Client: My target is the tRNA threonylcarbamoyladenosine biosynthesis protein TsaE from Spirochaetota.

Target sequence: MKITCCNLRTLKRVGFAFISNIILPASIILEGDLGAGKTALIKQMAGFCRLNPDSLTSPTFNIVNQYCGKVKGNRILFNHFDLYRIDEESELLELPLDLYFESNYLNCFEWGKKFEHVISRYSLNLYAIDIKMIEYNHFIMREFTLKKKEKR

Starting minibinder: MDPNMKRVEKVLKSLGPYTKEMKKLMKKAAALYKEVNELQAEFDADQKKLKKTILQLFEALGKLVKIATGGNEKKAKALARTVARILFGQ

Backbone model:
């Protein structure tokens, strides 16, 4: 699924479309250049899990922030990861990863592609969102692509 | 009938008797499958049209910005940032 957006006031429409097209429990790997809108999109998807988007902050220093939300009346654990500063798989495996995958979950991994094999092993369903910025005449639009990933 | 629906029908016939009720349900399923595919194609076409229209908008805005700034690239970038803030929330 590919969605084009140039008006950031409508980014929630992209978040809604993607959250509606995933099978939970799931992990999502988000990729795109710095400033492409990964965190902003995660915040919009969290809004549809009955979380306040403004209460989410990038977990750059803590690696992960956990939130408790709801989808269709069911409790969900929303885990926001930022793996930008992690260089080695061993650093990721120092986290108690099993705890983030034990129940109904939505795990969003900023910069998670480098550890896709680990994330795939723990995830029941795995998706990728790619954010491509397209500049023309000093104006920017974004293409958001949601793909389901094959395990292994 | 769509070739994939024909493959489904062939599989059903291989499992046992193919009743009048099954044939009626298959016709209904084939019609619904066609409608699903048409709606998906419309969505994809709308996304392509949206991208094309945005690029045309950026071309028009680029010409306006170039004229308004007398071709000065530094002034054009600054004006484009203001226009993008107004139009696109950036």
């Amino acid at each position: 699924m590919k969605i084009t957006c140039c008006n950031l006031r409508t980014l929630k429409r992209v978040g809604f479309a993607f959250i509606s097209n995933i099978i939970l429990p799931a992990s999502i790997i988000l990729e795109g250049d710095l400033g492409a809108g990964k965190t902003a999109l995660i915040k919009q998807m969290a809004g549809f899990c009955r979380l306040n988007p403004d209460s989410l902050t990038s977990p750059t220093f803590n690696i992960v922030n956990q939130y408790c939300g709801k989808v269709k009346g069911n409790r969900i654990l929303f885990n926001h990861f930022d793996l930008y500063r992690i260089d080695e798989e061993s650093e990721l495996l120092e986290l108690p990863l099993d705890l983030y995958f034990e129940s109904n979950y939505l795990n969003c991994f900023e910069w998670g592609k480098k550890f896709e094999h680990v994330i795939s092993r723990y995830s029941l369903n795995l998706y990728a969102i790619d954010i491509k910025m397209i500049e023309y005449n000093h104006f920017i639009m974004r293409e958001f692509t949601l793909k389901k990933k094959e395990k292994r | 009938m769509d070739p994939n629906m024909k493959r489904v029908e062939k599989v059903l016939k291989s499992l046992g008797p193919y009743t009048k009720e099954m044939k009626k349900l298959m016709k209904k399923a084939a019609a619904l499958y066609k409608e699903v595919n048409e709606l998906q194609a419309e969505f994809d076409a709308d996304q392509k049209k949206l991208k094309k229209t945005i690029l045309q908008l950026f071309e028009a805005l680029g010409k306006l910005v170039k004229i308004a700034t007398g071709g000065n690239e530094k002034k054009a970038k600054a004006l484009a940032r203001t226009v993008a803030r107004i139009l696109f929330g950036q």

Consultant: Every structure I describe, and every gain, loss or neutral effect, is a computational estimate rather than a measurement.

Client: Does p.Phe58Val in the binder improve complementarity at the interface?

Consultant: No, predicted binding worsens sharply. Phe58, in helix 3, lies against the target's Tyr136, Phe139, Ile140 and Met141 and makes a backbone hydrogen bond with its Asn137. With valine, no reliable binding arrangement emerges. A short, branched side chain probably cannot cover this broad hydrophobic patch.

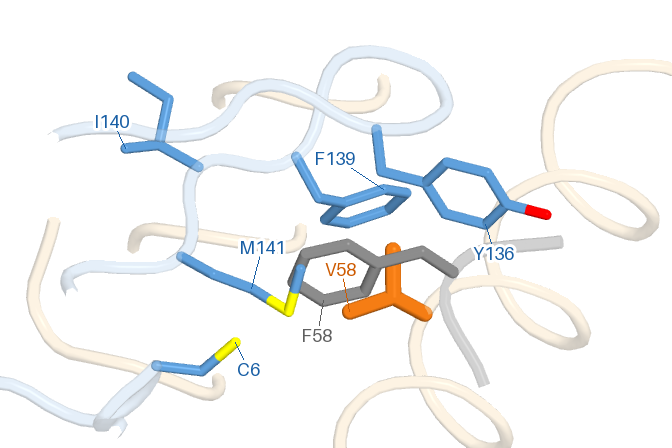
The p.Phe58Val swap beside target Cys6, Tyr136, Phe139, Ile140 and Met141, with the old side chain gray, the new one orange and target residues blue. The close-ups each come from a single predicted structure, whose polar contacts are dashed; a bond that most other predictions lack is treated as absent in the text.

Client: What happens to binding when the binder carries p.Val65Asp?

Consultant: It probably deteriorates a great deal. Val65, also in helix 3, only grazes the target's Phe139, yet the aspartate mutant has no dependable modelled position on the target. A negative charge may be costly so near that aromatic ring.

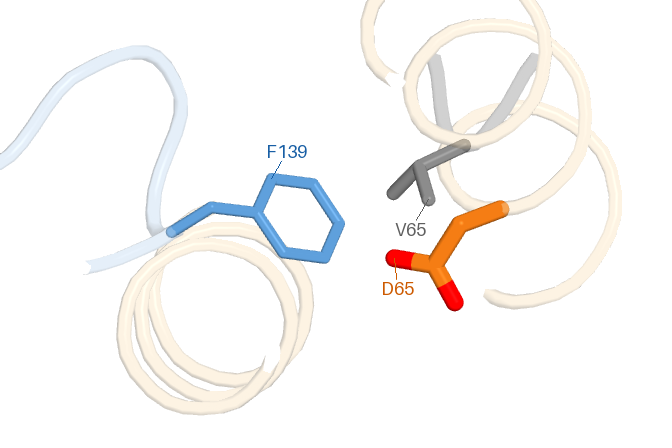
The p.Val65Asp swap near target Phe139, with the mutant overlaid on the baseline's pose.

Client: Does binding get worse or better with p.Phe88Tyr?

Consultant: Worse, most likely. Phe88, in helix 4, nestles against the target's Cys6, Asn7 and Phe139, and their main chains hydrogen-bond at target Leu8. Tyrosine keeps only the Cys6 and Asn7 contacts. Backbone hydrogen bonds from binder Arg85 to target Arg9 and binder Gln90 to target Ile140 also disappear. The added hydroxyl seems to unseat this end of the binder.

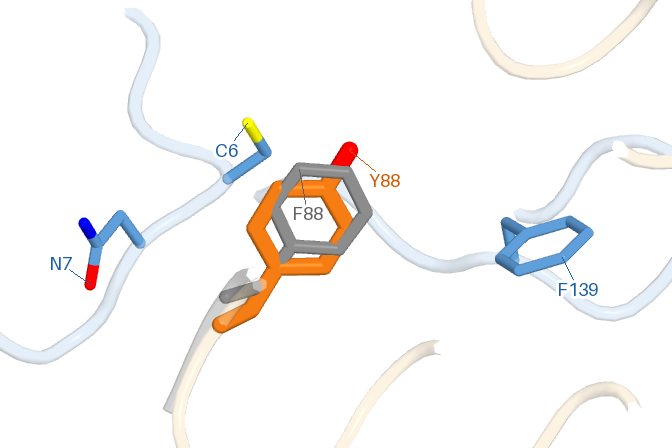
The p.Phe88Tyr swap with target Cys6, Asn7 and Phe139.

Client: Classify the effect of p.Glu59Trp on binding as increased, decreased or unchanged.

Consultant: Essentially unchanged, by prediction. Glu59 in helix 3 rests against the target's Tyr136, and tryptophan does likewise. The large ring finds no new partner, and the charge appears dispensable.

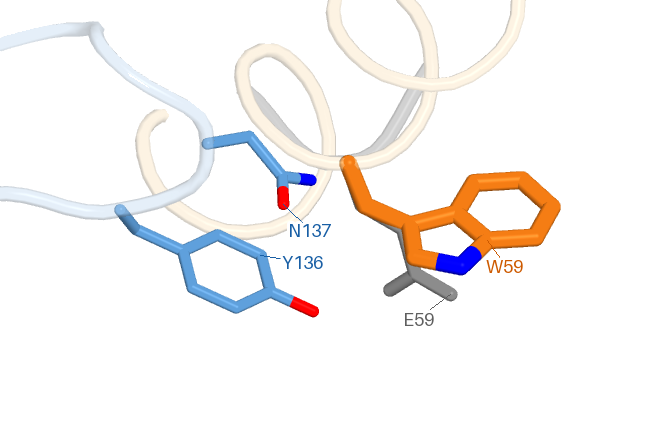
The p.Glu59Trp swap with target Tyr136 and Asn137.

Client: Does p.Val83Phe improve the fit to the target?

Consultant: No, predicted binding is about the same. Valine and phenylalanine both touch the target's Phe139 from helix 4. There seems to be room for a ring, but no reward for it.

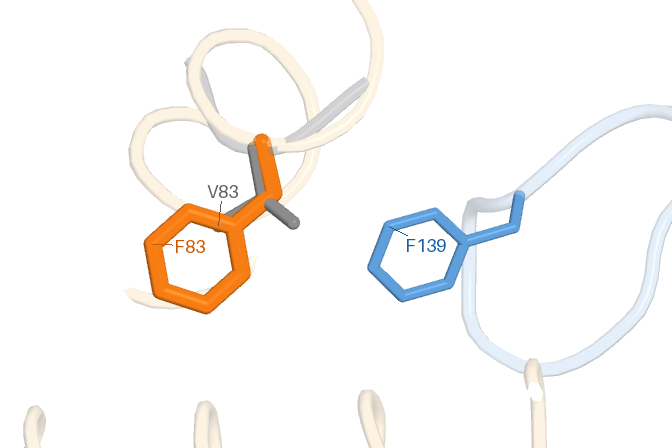
The p.Val83Phe swap with target Phe139.

Client: What happens with p.Gln90Glu?

Consultant: Binding probably stays level. Gln90, the binder's last residue, hydrogen-bonds to the backbone of target Cys6 and Ile140 and leans on Leu8. Glutamate, lacking the amide's hydrogen-bond donor, gives these up for a salt bridge with target Arg142. The trade looks even, and the starting design remains the baseline.

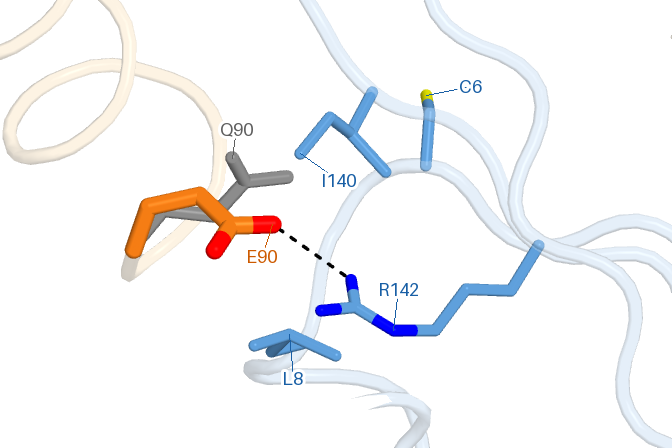
The p.Gln90Glu swap with target Cys6, Leu8, Ile140 and Arg142.

Client: Is binding worse or better with p.Val65Asn?

Consultant: Better, most likely, and this mutant becomes the baseline. Valine's glancing contact with target Phe139 goes, and asparagine makes no lasting contact, so the contacts don't explain the gain. Since the similarly sized aspartate fares so poorly, this position appears to accept polarity but not negative charge.

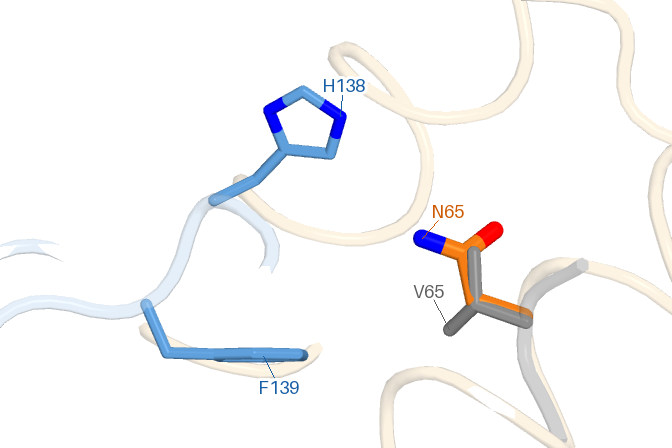
The p.Val65Asn swap near target His138 and Phe139.

Client: How would you classify p.Ala84Trp?

Consultant: Predicted binding is greatly decreased. In the baseline, Ala84 of helix 4 just brushes the target's Phe139. Tryptophan presses against both Phe139 and Asn7, but the backbone hydrogen bonds from binder Arg85 and Ile86 to target Arg9, and from binder Phe88 to target Leu8, are lost. Its bulk probably wedges the end of the helix away.

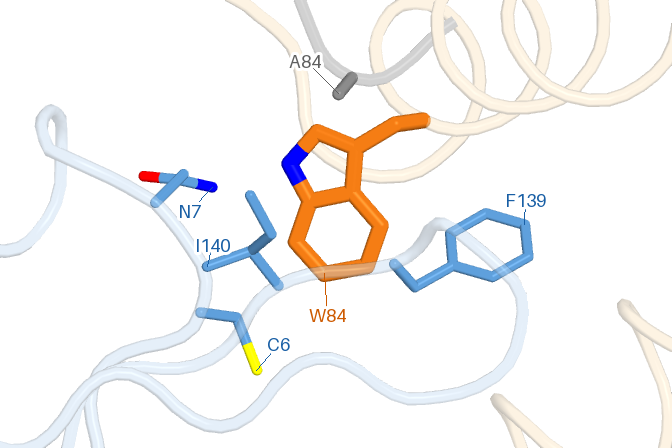
The p.Ala84Trp swap with target Cys6, Asn7, Phe139 and Ile140.

Client: Does p.Phe88Val improve complementarity?

Consultant: No, computed binding worsens. The baseline's Phe88 meets target Cys6 and Phe139 and bonds to Leu8 through the backbone, whereas valine merely skims Arg9. Binder Arg85 and Ile86 lose their backbone bonds to that arginine, and binder Gln90 its bond to target Cys6. Together with the tyrosine mutant, this suggests that a plain aromatic ring holds the surrounding bonds in place.

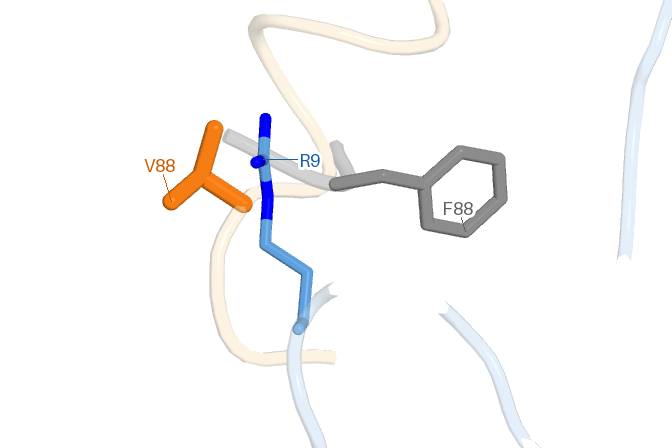
The p.Phe88Val swap near target Arg9, with the baseline overlaid on the mutant's pose.

Client: What happens when the binder carries p.Lys28Glu?

Consultant: Binding probably deteriorates. Neither lysine nor glutamate at this helix 2 position keeps up any contact with the target, and binder Ala84 actually settles more firmly against target Phe139. The contacts leave the decline unexplained, though reversing a charge might disturb the binder's own electrostatics.

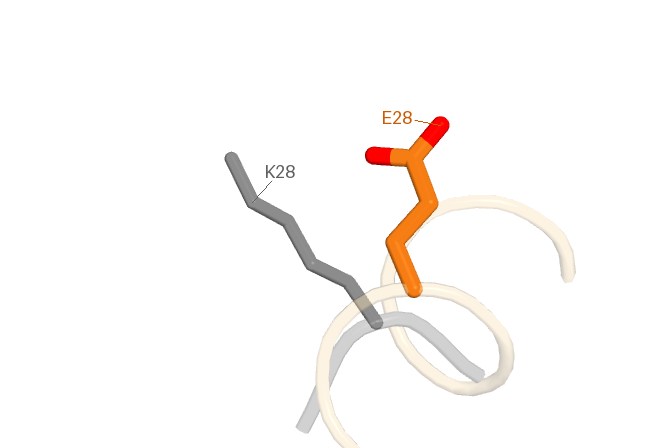
The p.Lys28Glu swap, with no target residue near enough to draw.

Client: Can you tell me whether binding gets worse or better with p.Leu87Lys?

Consultant: Much worse, most likely. Leu87 in helix 4 makes a backbone hydrogen bond with target Arg9, while lysine only lies alongside that residue. Binder Ile86 loses its own bond to Arg9, and binder Phe88 lets go of target Cys6 and Leu8. A positive charge beside arginine may be repelled, or leucine may be needed to brace the helix end.

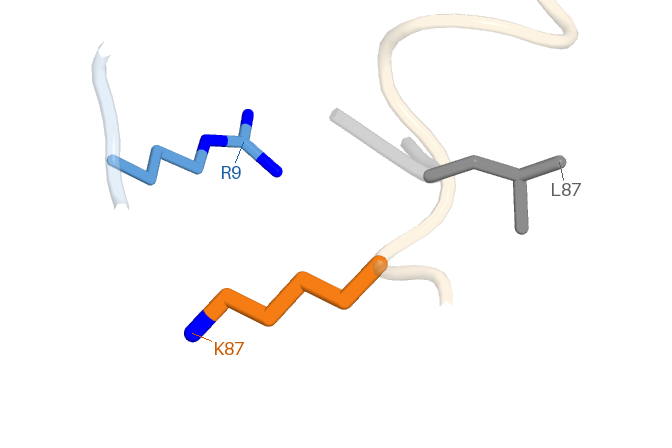
The p.Leu87Lys swap with target Arg9.

Client: Classify the effect of p.Phe43Trp.

Consultant: Greatly decreased, according to the prediction. Phe43, in the loop between helices 2 and 3, sits against the target's Met1. Tryptophan keeps that contact and reaches Ile3 too, so lost contacts don't account for the drop. The larger ring may hinder the rest of the binder from seating well.

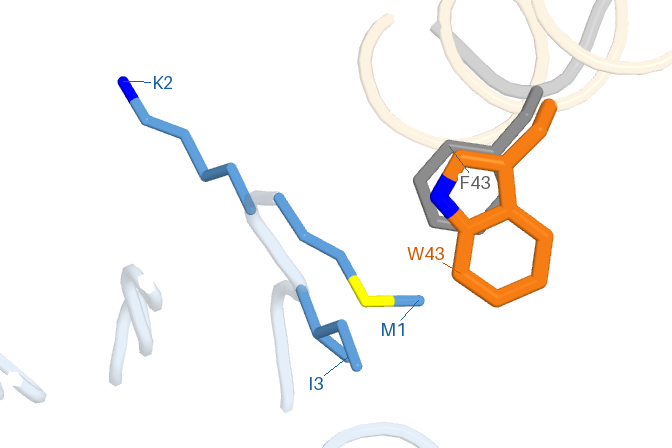
The p.Phe43Trp swap with target Met1, Lys2 and Ile3.

Client: Does p.Phe43Gly improve complementarity at the interface?

Consultant: Yes, predicted binding improves greatly, and this mutant is the new baseline. Glycine gives up the contact with target Met1, and binder Phe88 parts from target Phe139. However, binder Gln40 gains a hydrogen bond to the backbone of target Cys6, and binder Gln47 comes to rest against target Lys2 and Ile3. Removing the ring, or freeing the loop, plausibly lets these neighbors approach the target's first strand. That would fit the tryptophan result too.

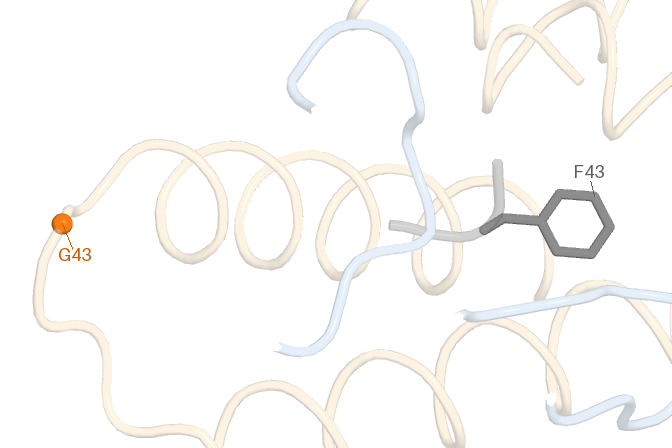
The p.Phe43Gly swap, with the previous baseline overlaid on the mutant's pose and no target residue near enough to draw.

Client: What happens to binding with p.Ile86Thr?

Consultant: It probably stays level. Isoleucine and threonine make the same backbone hydrogen bond from helix 4 to target Arg9. Because the binder's main chain supplies the bond, a smaller, more polar side chain can apparently serve equally well.

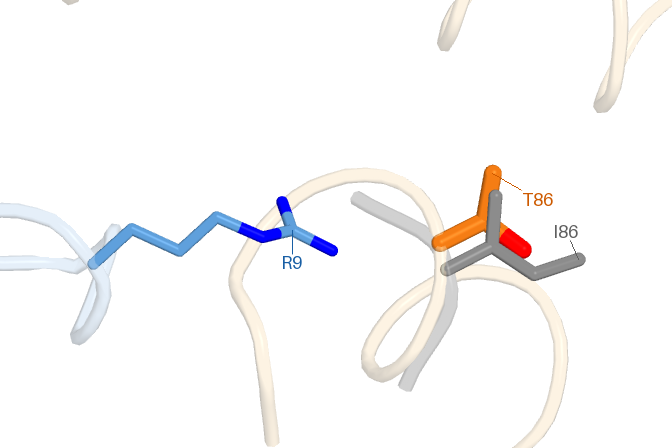
The p.Ile86Thr swap with target Arg9.

Client: Is binding worse or better with p.Lys10Ala?

Consultant: Most likely neither. This helix 1 position has no persistent target contact as lysine or alanine. Binder Gln47 slips off target Lys2 at no evident cost, and the baseline stands.

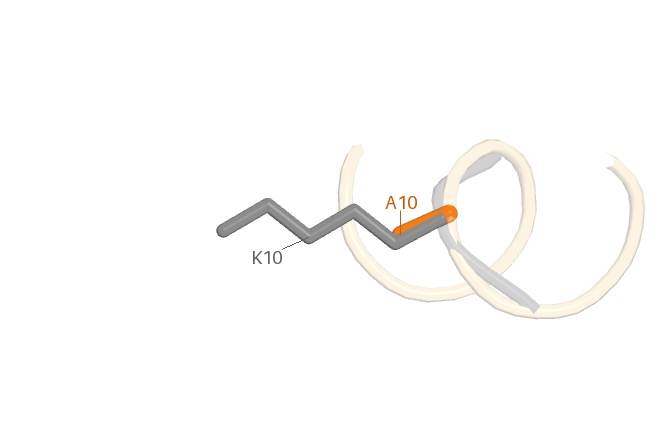
The p.Lys10Ala swap, with no target residue near enough to draw.

Client: Which design comes out best overall?

Consultant: The one carrying p.Val65Asn and p.Phe43Gly. It is predicted to bind far better than the start, with a confidently modelled interface. Its helix 2 also takes part, with Asn37, Gln40 and Ala41 hydrogen-bonding to target Asn7, Cys6 and Arg13, respectively.

Final sequence: MDPNMKRVEKVLKSLGPYTKEMKKLMKKAAALYKEVNELQAEGDADQKKLKKTILQLFEALGKLNKIATGGNEKKAKALARTVARILFGQ

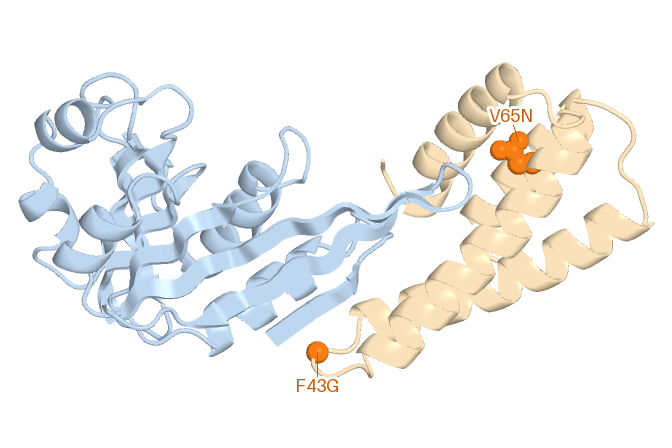
The whole final complex, with the target pale blue, the binder pale orange and the positions changed from the start as orange spheres.

Client: So what does this target want from a binder?

Consultant: The predictions favor hydrophobic cover for the target's Cys6, Tyr136, Phe139 and Met141, centered on a large ring at binder position 58. Binder Ile54, Leu55, Leu61, Ala80 and Val83 surround it, and binder Lys51 forms a salt bridge with target Glu143. Of these, only position 83 is tested.

They also favor backbone hydrogen bonds from the end of helix 4 to target Leu8 and Arg9, supported by a small residue at binder position 84, leucine at 87 and phenylalanine at 88. Glycine is preferred at 43 and neutral asparagine at 65, while positions 10, 59, 83, 86 and 90 tolerate the swaps tried.

In the binder, avoid shrinking Phe58, trading Phe88 for tyrosine or valine, adding bulk at 43 or 84, and placing negative charge at 28 or 65 or positive charge at 87. An extra contact is no guarantee of better predicted binding, especially when it displaces the backbone bonds around it.